Engineer: The target is a DUF3006 domain-containing protein: MKSYMTIDRIEGKFAICELEFISTEQSAEVDYWERDTEMIDVPTAMLKDPEQGDVFMVEHEKETLYRIYGKDNEEKRRRIEALKAIMG

The starting nanobody is: QVQLQESGGGLVQAGGSLRLSCAASGTIRIILFGGWYRQAPGKERELVASILVDGRIKYADSVKGRFTISRDNAKNTVYLQMNSLKPEDTAVYYCAVRVLYPGSDSLTRLYWGQGTQVTVSS

Here is the predicted structure of the unmutated complex.
């Protein structure tokens, strides 16, 4: 499935990532802070300029990544705006 | 960077009450999302209740009217008051949170507690 994956932090040669188990097509039905996720370690060499908070679009089955499409800066922006809205 | 400590579980007779507490420690500016989940043997984990920083609350249908989620921001603690307990409420209860780190615009991963057993006898 195609899903979002966010960078929680960088530790050495690995990005510690939160992988969403809901497709990008269904993601509007569930607020992102409530989505089902699993943590995975991804070599930073597989990511373009990964930083904490970055949102990537990926293709996966369970915890196995098949493809990394790259950063989705518009989704990152939408998430920042959603946070600002609930922070008041 | 965030640790959760659950407390308040135990053995209780049907109709009784328990209050679960989830204290978050570590590098925390604020808890944005707090949730209580439960998992009974042989069942999938389910969301029981959640509370968002703006005060929005959600409950599973099976606990509405019996359970109340709340939080204390000064203590970085999320609570679950469980009243009118039934044997089907027997499960391990897990606290989970998402926080905002100081100086960050990004929501963290979901942090999980180790779980606390709630057993409701008939």
């Amino acid at each position: 499935m195609k899903s979002y994956m966010t960078i929680d932090r960088i530790e050495g040669k690995f990005a510690i990532c939160e992988l969403e188990f809901i497709s990008t097509e269904q993601s509007a039905e569930v607020d992102y802070w409530e989505r089902d996720t699993e943590m995975i370690d991804v070599p930073t060499a597989m990511l373009k300029d990964p930083e904490q908070g970055d949102v990537f679009m990926v293709e996966h089955e369970k915890e196995t990544l098949y493809r990394i499409y790259g950063k989705d800066n518009e989704e990152k922006r939408r998430r920042i705006e959603a946070l600002k809205a609930i922070m008041g | 960077q965030v640790q959760l400590q659950e407390s308040g579980g135990g053995l209780v007779q049907a109709g009784g009450s328990l209050r679960l507490s989830c204290a978050a420690s570590g590098t925390i500016r604020i808890i944005l999302f707090g949730g209580w989940y439960r998992q009974a043997p042989g069942k999938e984990r389910e969301l029981v209740a959640s509370i968002l920083v703006d005060g929005r609350i959600k409950y599973a249908d099976s606990v509405k009217g019996r359970f109340t989620i709340s939080r204390d921001n000064a203590k970085n603690t999320v609570y679950l008051q469980m009243n009118s307990l039934k044997p089907e409420d027997t499960a391990v209860y897990y606290c989970a949170v998402r926080v905002l780190y100081p100086g960050s615009d990004s929501l963290t991963r979901l942090y999980w507690g180790q779980g606390t057993q709630v057993t409701v006898s008939s």

Analyst: All structures and effects here are computed, so real binding may differ.

Engineer: Numbering sequentially along each chain, what does R29K+L107Q do?

Analyst: It is predicted to improve binding and becomes the template. In CDR3, L107 packs against the target's Y32, W33 and L83, whereas Q107 hydrogen-bonds to its Q52 and D8 backbone. CDR1 position 29 only grazes target M87 either way. The new bonds may help, but neither change is isolated.

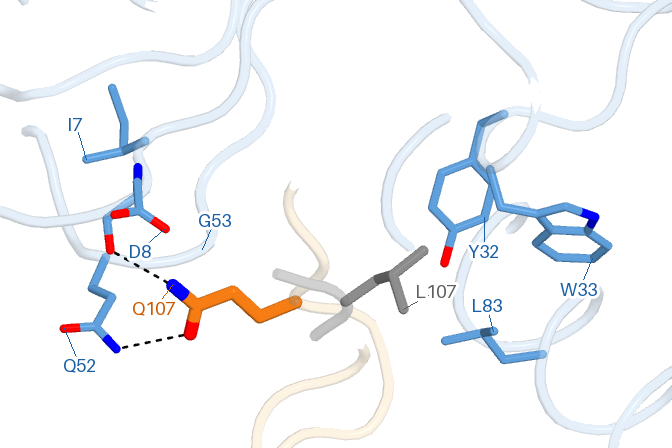
L107Q (old side chain gray, new orange) is shown with target residues in blue, including D8, W33 and Q52. In every panel, a dashed line is a polar contact in that particular model; the text counts only contacts that most of the models share.

Engineer: What about L100Q+R109I in CDR3?

Analyst: This is predicted to impair binding severely. Q100 loses leucine's packing on target M87. I109 still touches target M39 but cannot form arginine's salt bridge with target D8.

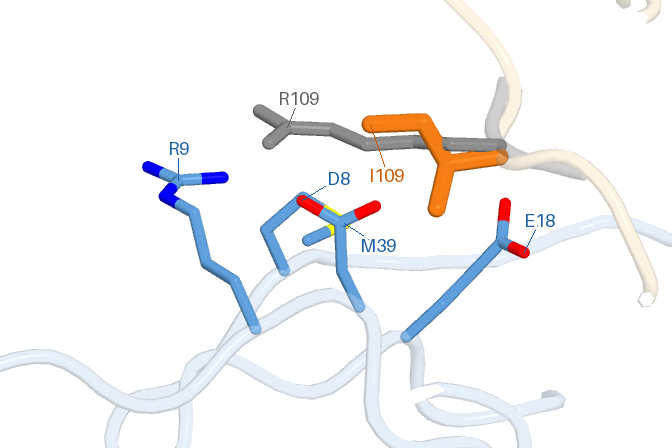
R109I is shown with target D8, R9, E18 and M39.

Engineer: And L110R, also in CDR3?

Analyst: The model predicts improved binding, so this is the new template. R110 keeps the backbone hydrogen bond to target E18 and adds bonds to the backbone of target E34 and R35. A long, positive hydrogen-bond donor seems to suit this acidic stretch.

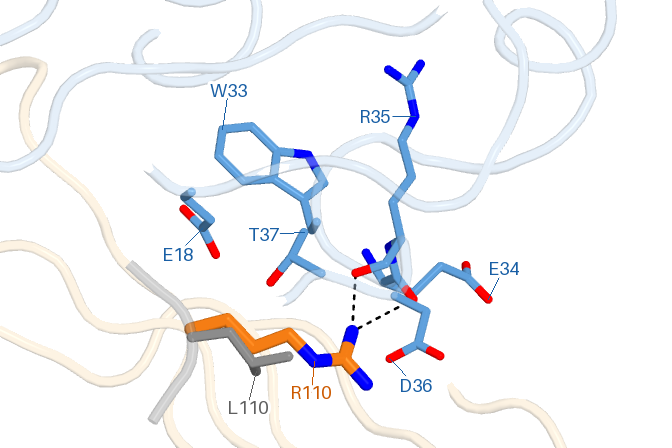
L110R is shown with target E18, E34, R35 and D36.

Engineer: How does R98L+D105W fare in that loop?

Analyst: It is expected to impair binding. L98 still packs on the target's Y32 and W33 but gives up the salt bridge to its E18. W105 covers target I80, L83, K84 and M87, where aspartate made little contact. That packing apparently cannot offset the losses.

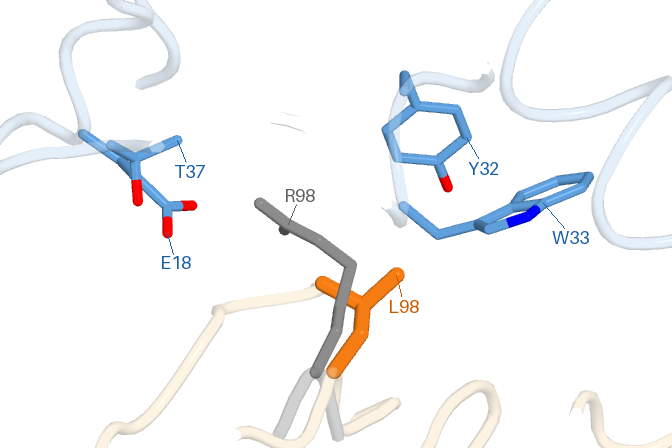
R98L is shown with target E18, Y32 and W33.

Engineer: Suppose we take R56Y+R110L?

Analyst: Predicted binding is impaired. In CDR2, Y56 has no lasting contact to replace arginine's salt bridge with target D31. L110 forfeits the bonds to the target backbone at E34 and R35, undoing the earlier gain.

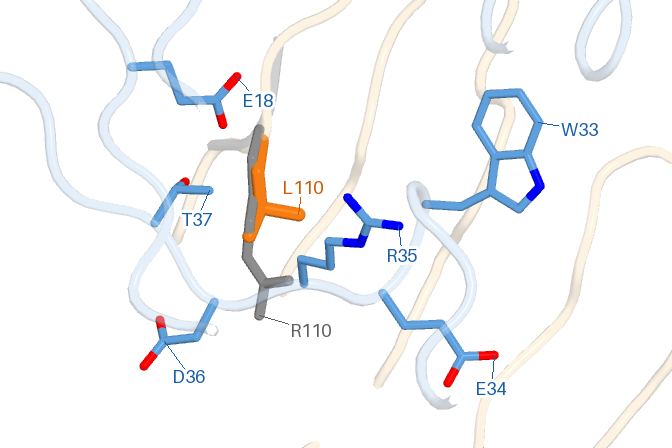
R110L is shown with target E18, E34, R35 and D36.

Engineer: What happens with K58E+R109A?

Analyst: The pair is predicted to impair binding. At binder position 58, a salt bridge with target E34 becomes a pairing of like charges, and A109 is too short and uncharged to hold target D8. Either could be responsible.

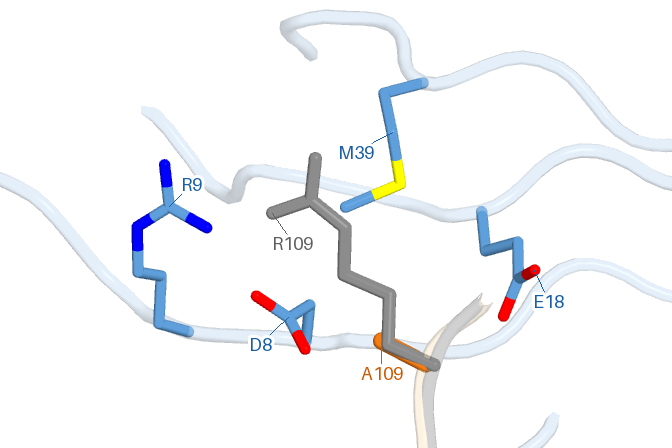
R109A is shown with target D8, R9, E18 and M39.

Engineer: And F33N+L52Q, in CDR1 and CDR2?

Analyst: Predicted binding is essentially unchanged, and the template stays. The binder's N33 still packs on target W33 and hydrogen-bonds to target E34, which phenylalanine only rested against. Glutamine at binder position 52 loosens the packing on target W33 and I86. Gains and losses may cancel.

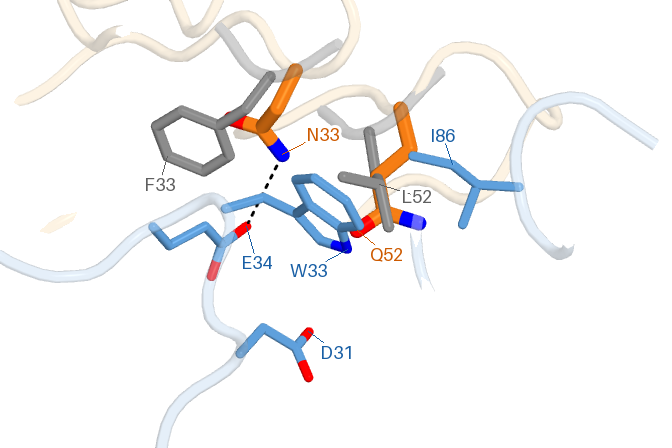
F33N+L52Q is shown with target D31, W33, E34 and I86.

Engineer: What does L52V+S106Y bring?

Analyst: It is predicted to improve binding, and both changes enter the template. The smaller V52 keeps target W33 but loses I86. In CDR3, serine reaches only target I80, while Y106 also lies against L83 and K84. A broad ring plausibly suits that largely hydrophobic helix face, though the changes come together.

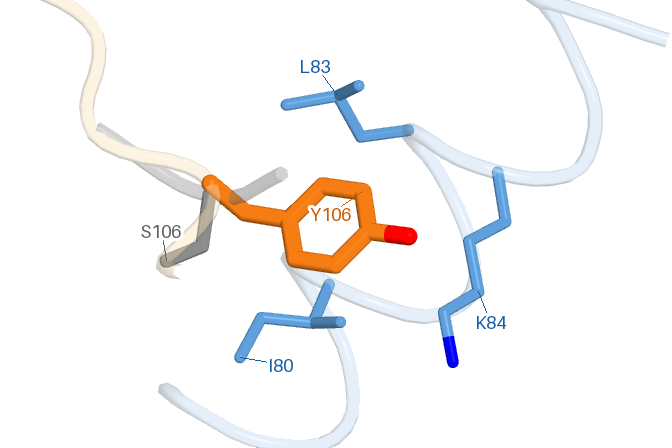
S106Y is shown with target I80, L83 and K84.

Engineer: What if K29R restores the original residue?

Analyst: Binding is expected to stay about the same, so K29 remains. Lysine has no stable contact and arginine merely brushes target M87, suggesting the choice matters little.

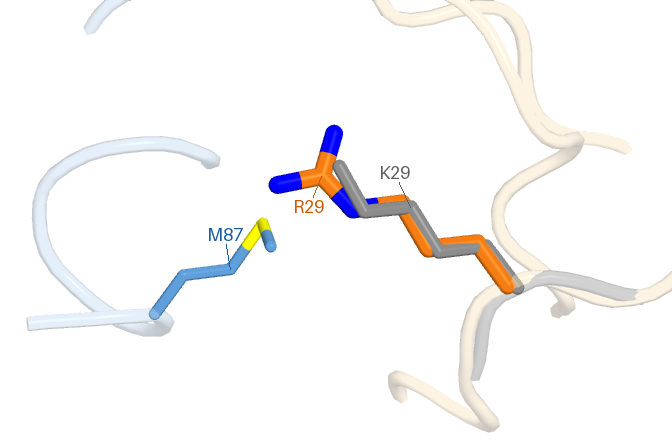
K29R is shown with target M87.

Engineer: How about Y101N in CDR3?

Analyst: The prediction is impaired binding. Y101 hydrogen-bonds to target D8, while N101 makes no lasting contact. Asparagine can donate such a bond but probably lacks the reach.

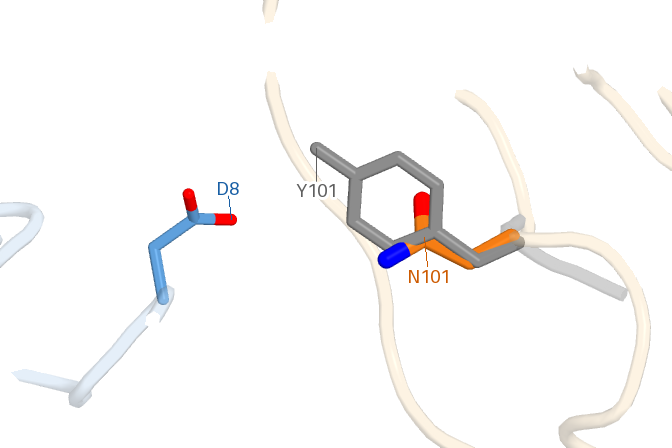
Y101N is shown with target D8.

Engineer: What is the effect of R109K?

Analyst: It is predicted to impair binding. K109 keeps the salt bridge with target D8 but loses the packing on M39. The binder's Y101 bond to D8 and R110 bond to target E18 also disappear. Arginine's shape seems to matter beyond its charge.

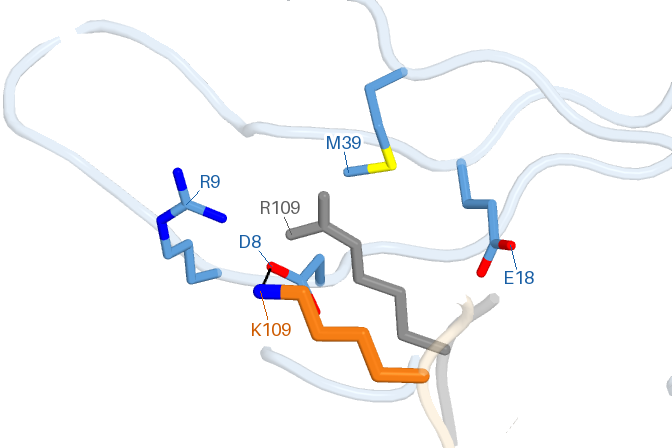
R109K is shown with target D8, R9, E18 and M39.

Engineer: And F33E?

Analyst: That is expected to impair binding. Like phenylalanine, glutamate packs on target W33 and E34, but the binder's R110 loses its bond to the E34 backbone. Since neutral asparagine is tolerated in a paired change, negative charge beside E34 may be the problem.

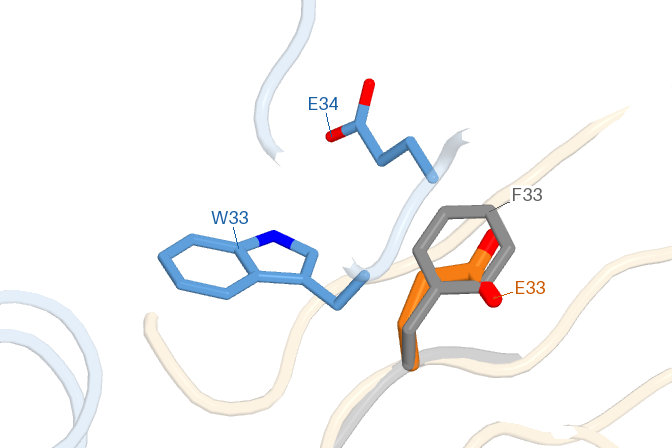
F33E is shown with target W33 and E34.

Engineer: Where does F33L+R110D lead?

Analyst: Predicted binding is greatly impaired, and the pose shifts. The binder's L33 hardly reaches target W33. D110 loses arginine's hydrogen bonds and its salt bridge to target D36, and puts negative charge near target E18. The binder's K58 and R98 salt bridges also break. Repulsion plausibly contributes, though it is not isolated.

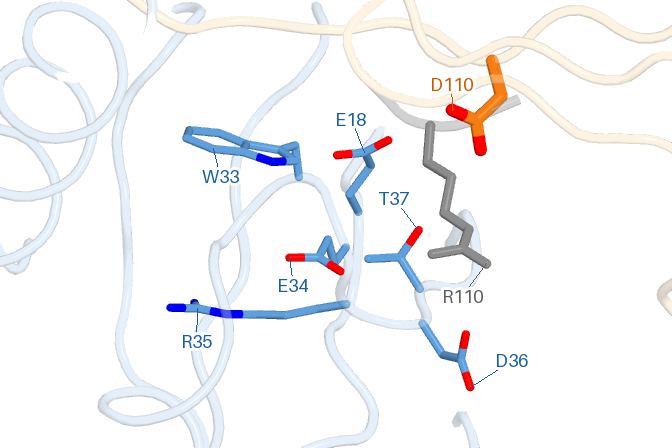
R110D is shown with target E18, E34, R35 and D36.

Engineer: What about restoring two leucines with V52L+Q107L?

Analyst: No clear change in binding is predicted, so the template stands. The binder's L52 regains target I86, and L107 packs on target Q52 as glutamine does by this stage. This hints that Y106 drives the gain from L52V+S106Y, and that Q107 is dispensable here.

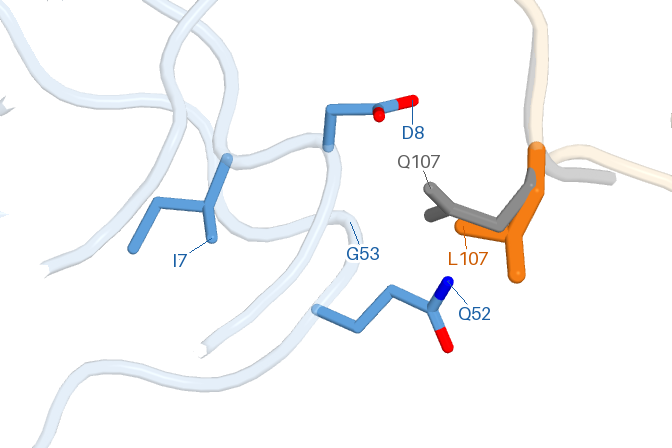
Q107L is shown with target I7, D8, Q52 and G53.

Engineer: And V52T?

Analyst: The model predicts impaired binding. Threonine packs on target E34 instead of W33, and the binder's Y101 and R110 each lose a hydrogen bond. Losing W33 may matter, but glutamine weakens that contact in a neutral variant, so the explanation is incomplete.

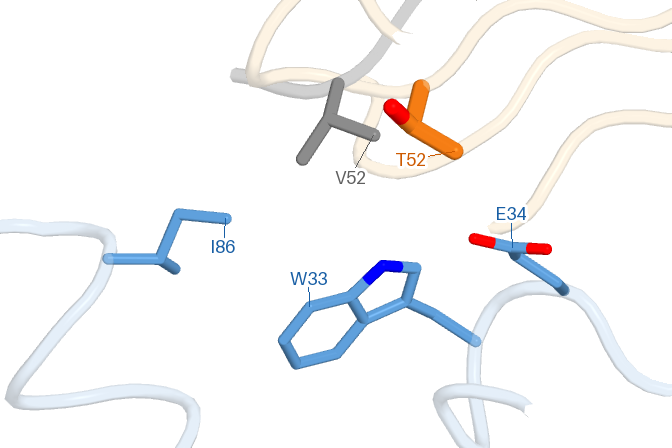
V52T is shown with target W33, E34 and I86.

Engineer: How does L100F+R109Y compare?

Analyst: It is predicted to impair binding sharply. F100 keeps target M87 but loses L83. Y109 hydrogen-bonds to target Q52, abandoning D8 and M39, and the binder's Y101 also releases D8. Both variants that alter positions 100 and 109 together suffer heavily, so the blame may be shared.

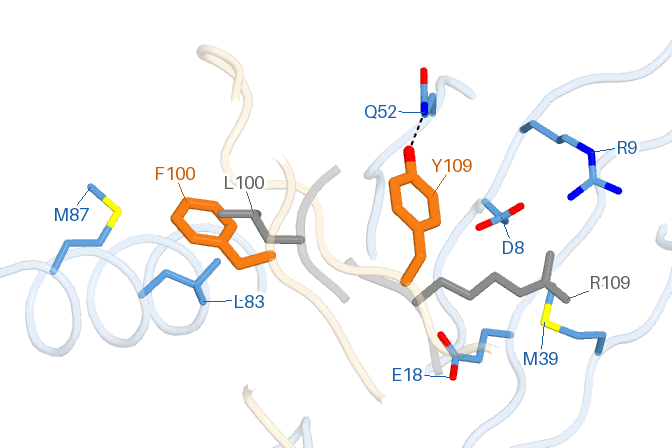
L100F+R109Y is shown with target D8, M39, Q52, L83 and M87.

Engineer: What comes of Y101W+D105E?

Analyst: Binding is expected to be impaired. W101 lacks tyrosine's hydroxyl and loses the hydrogen bond to target D8. Position 105 trades a glancing contact with target Q52 for equally faint ones with L83 and K84. The lost bond is the likelier cause, consistent with Y101N.

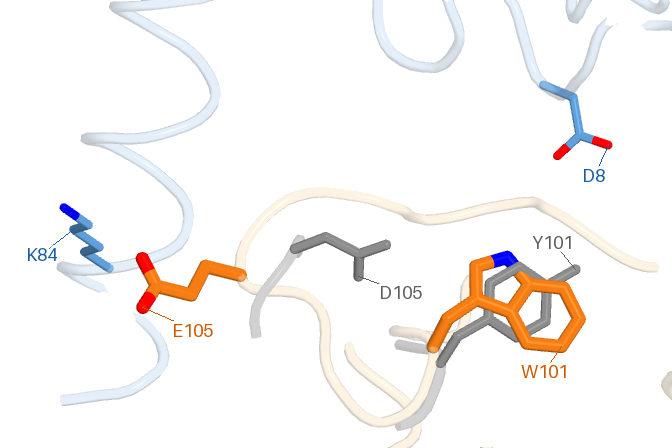
Y101W+D105E is shown with target D8 and K84, the old binder laid onto the new pose.

Engineer: Which design is best overall?

Analyst: The template carrying R29K+L52V+S106Y+L107Q+L110R, which has a confidently modelled interface and is predicted to improve binding greatly over the start: QVQLQESGGGLVQAGGSLRLSCAASGTIKIILFGGWYRQAPGKERELVASIVVDGRIKYADSVKGRFTISRDNAKNTVYLQMNSLKPEDTAVYYCAVRVLYPGSDYQTRRYWGQGTQVTVSS

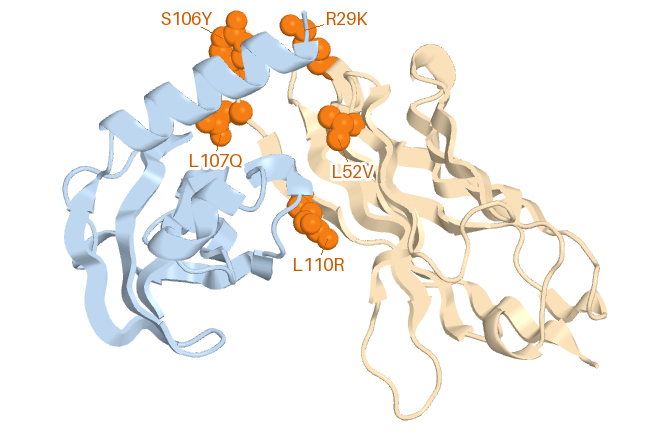
The final complex shows the target in pale blue, the binder in pale orange and changed side chains as orange spheres.

Engineer: What does this target want from a binder?

Analyst: The predictions favor positive side chains facing its acidic residues: binder R109 at D8, R98 at E18, R110 at D36 and the nearby backbone, R56 at D31 and K58 at E34. Single changes support R109 and R110, as well as Y101, whose hydroxyl reaches target D8. The other charges are varied only in pairs.

They also favor hydrophobic cover for the target helix from I80 to M87, supplied by binder Y106, L100, L32 and V53, with binder F33 and valine or leucine at 52 against target W33. Positions 29 and 107 appear more forgiving.

They disfavor acidic residues at binder positions 33, 58 and 110, threonine at 52, and the replacements tried for Y101 and R109, even lysine for arginine.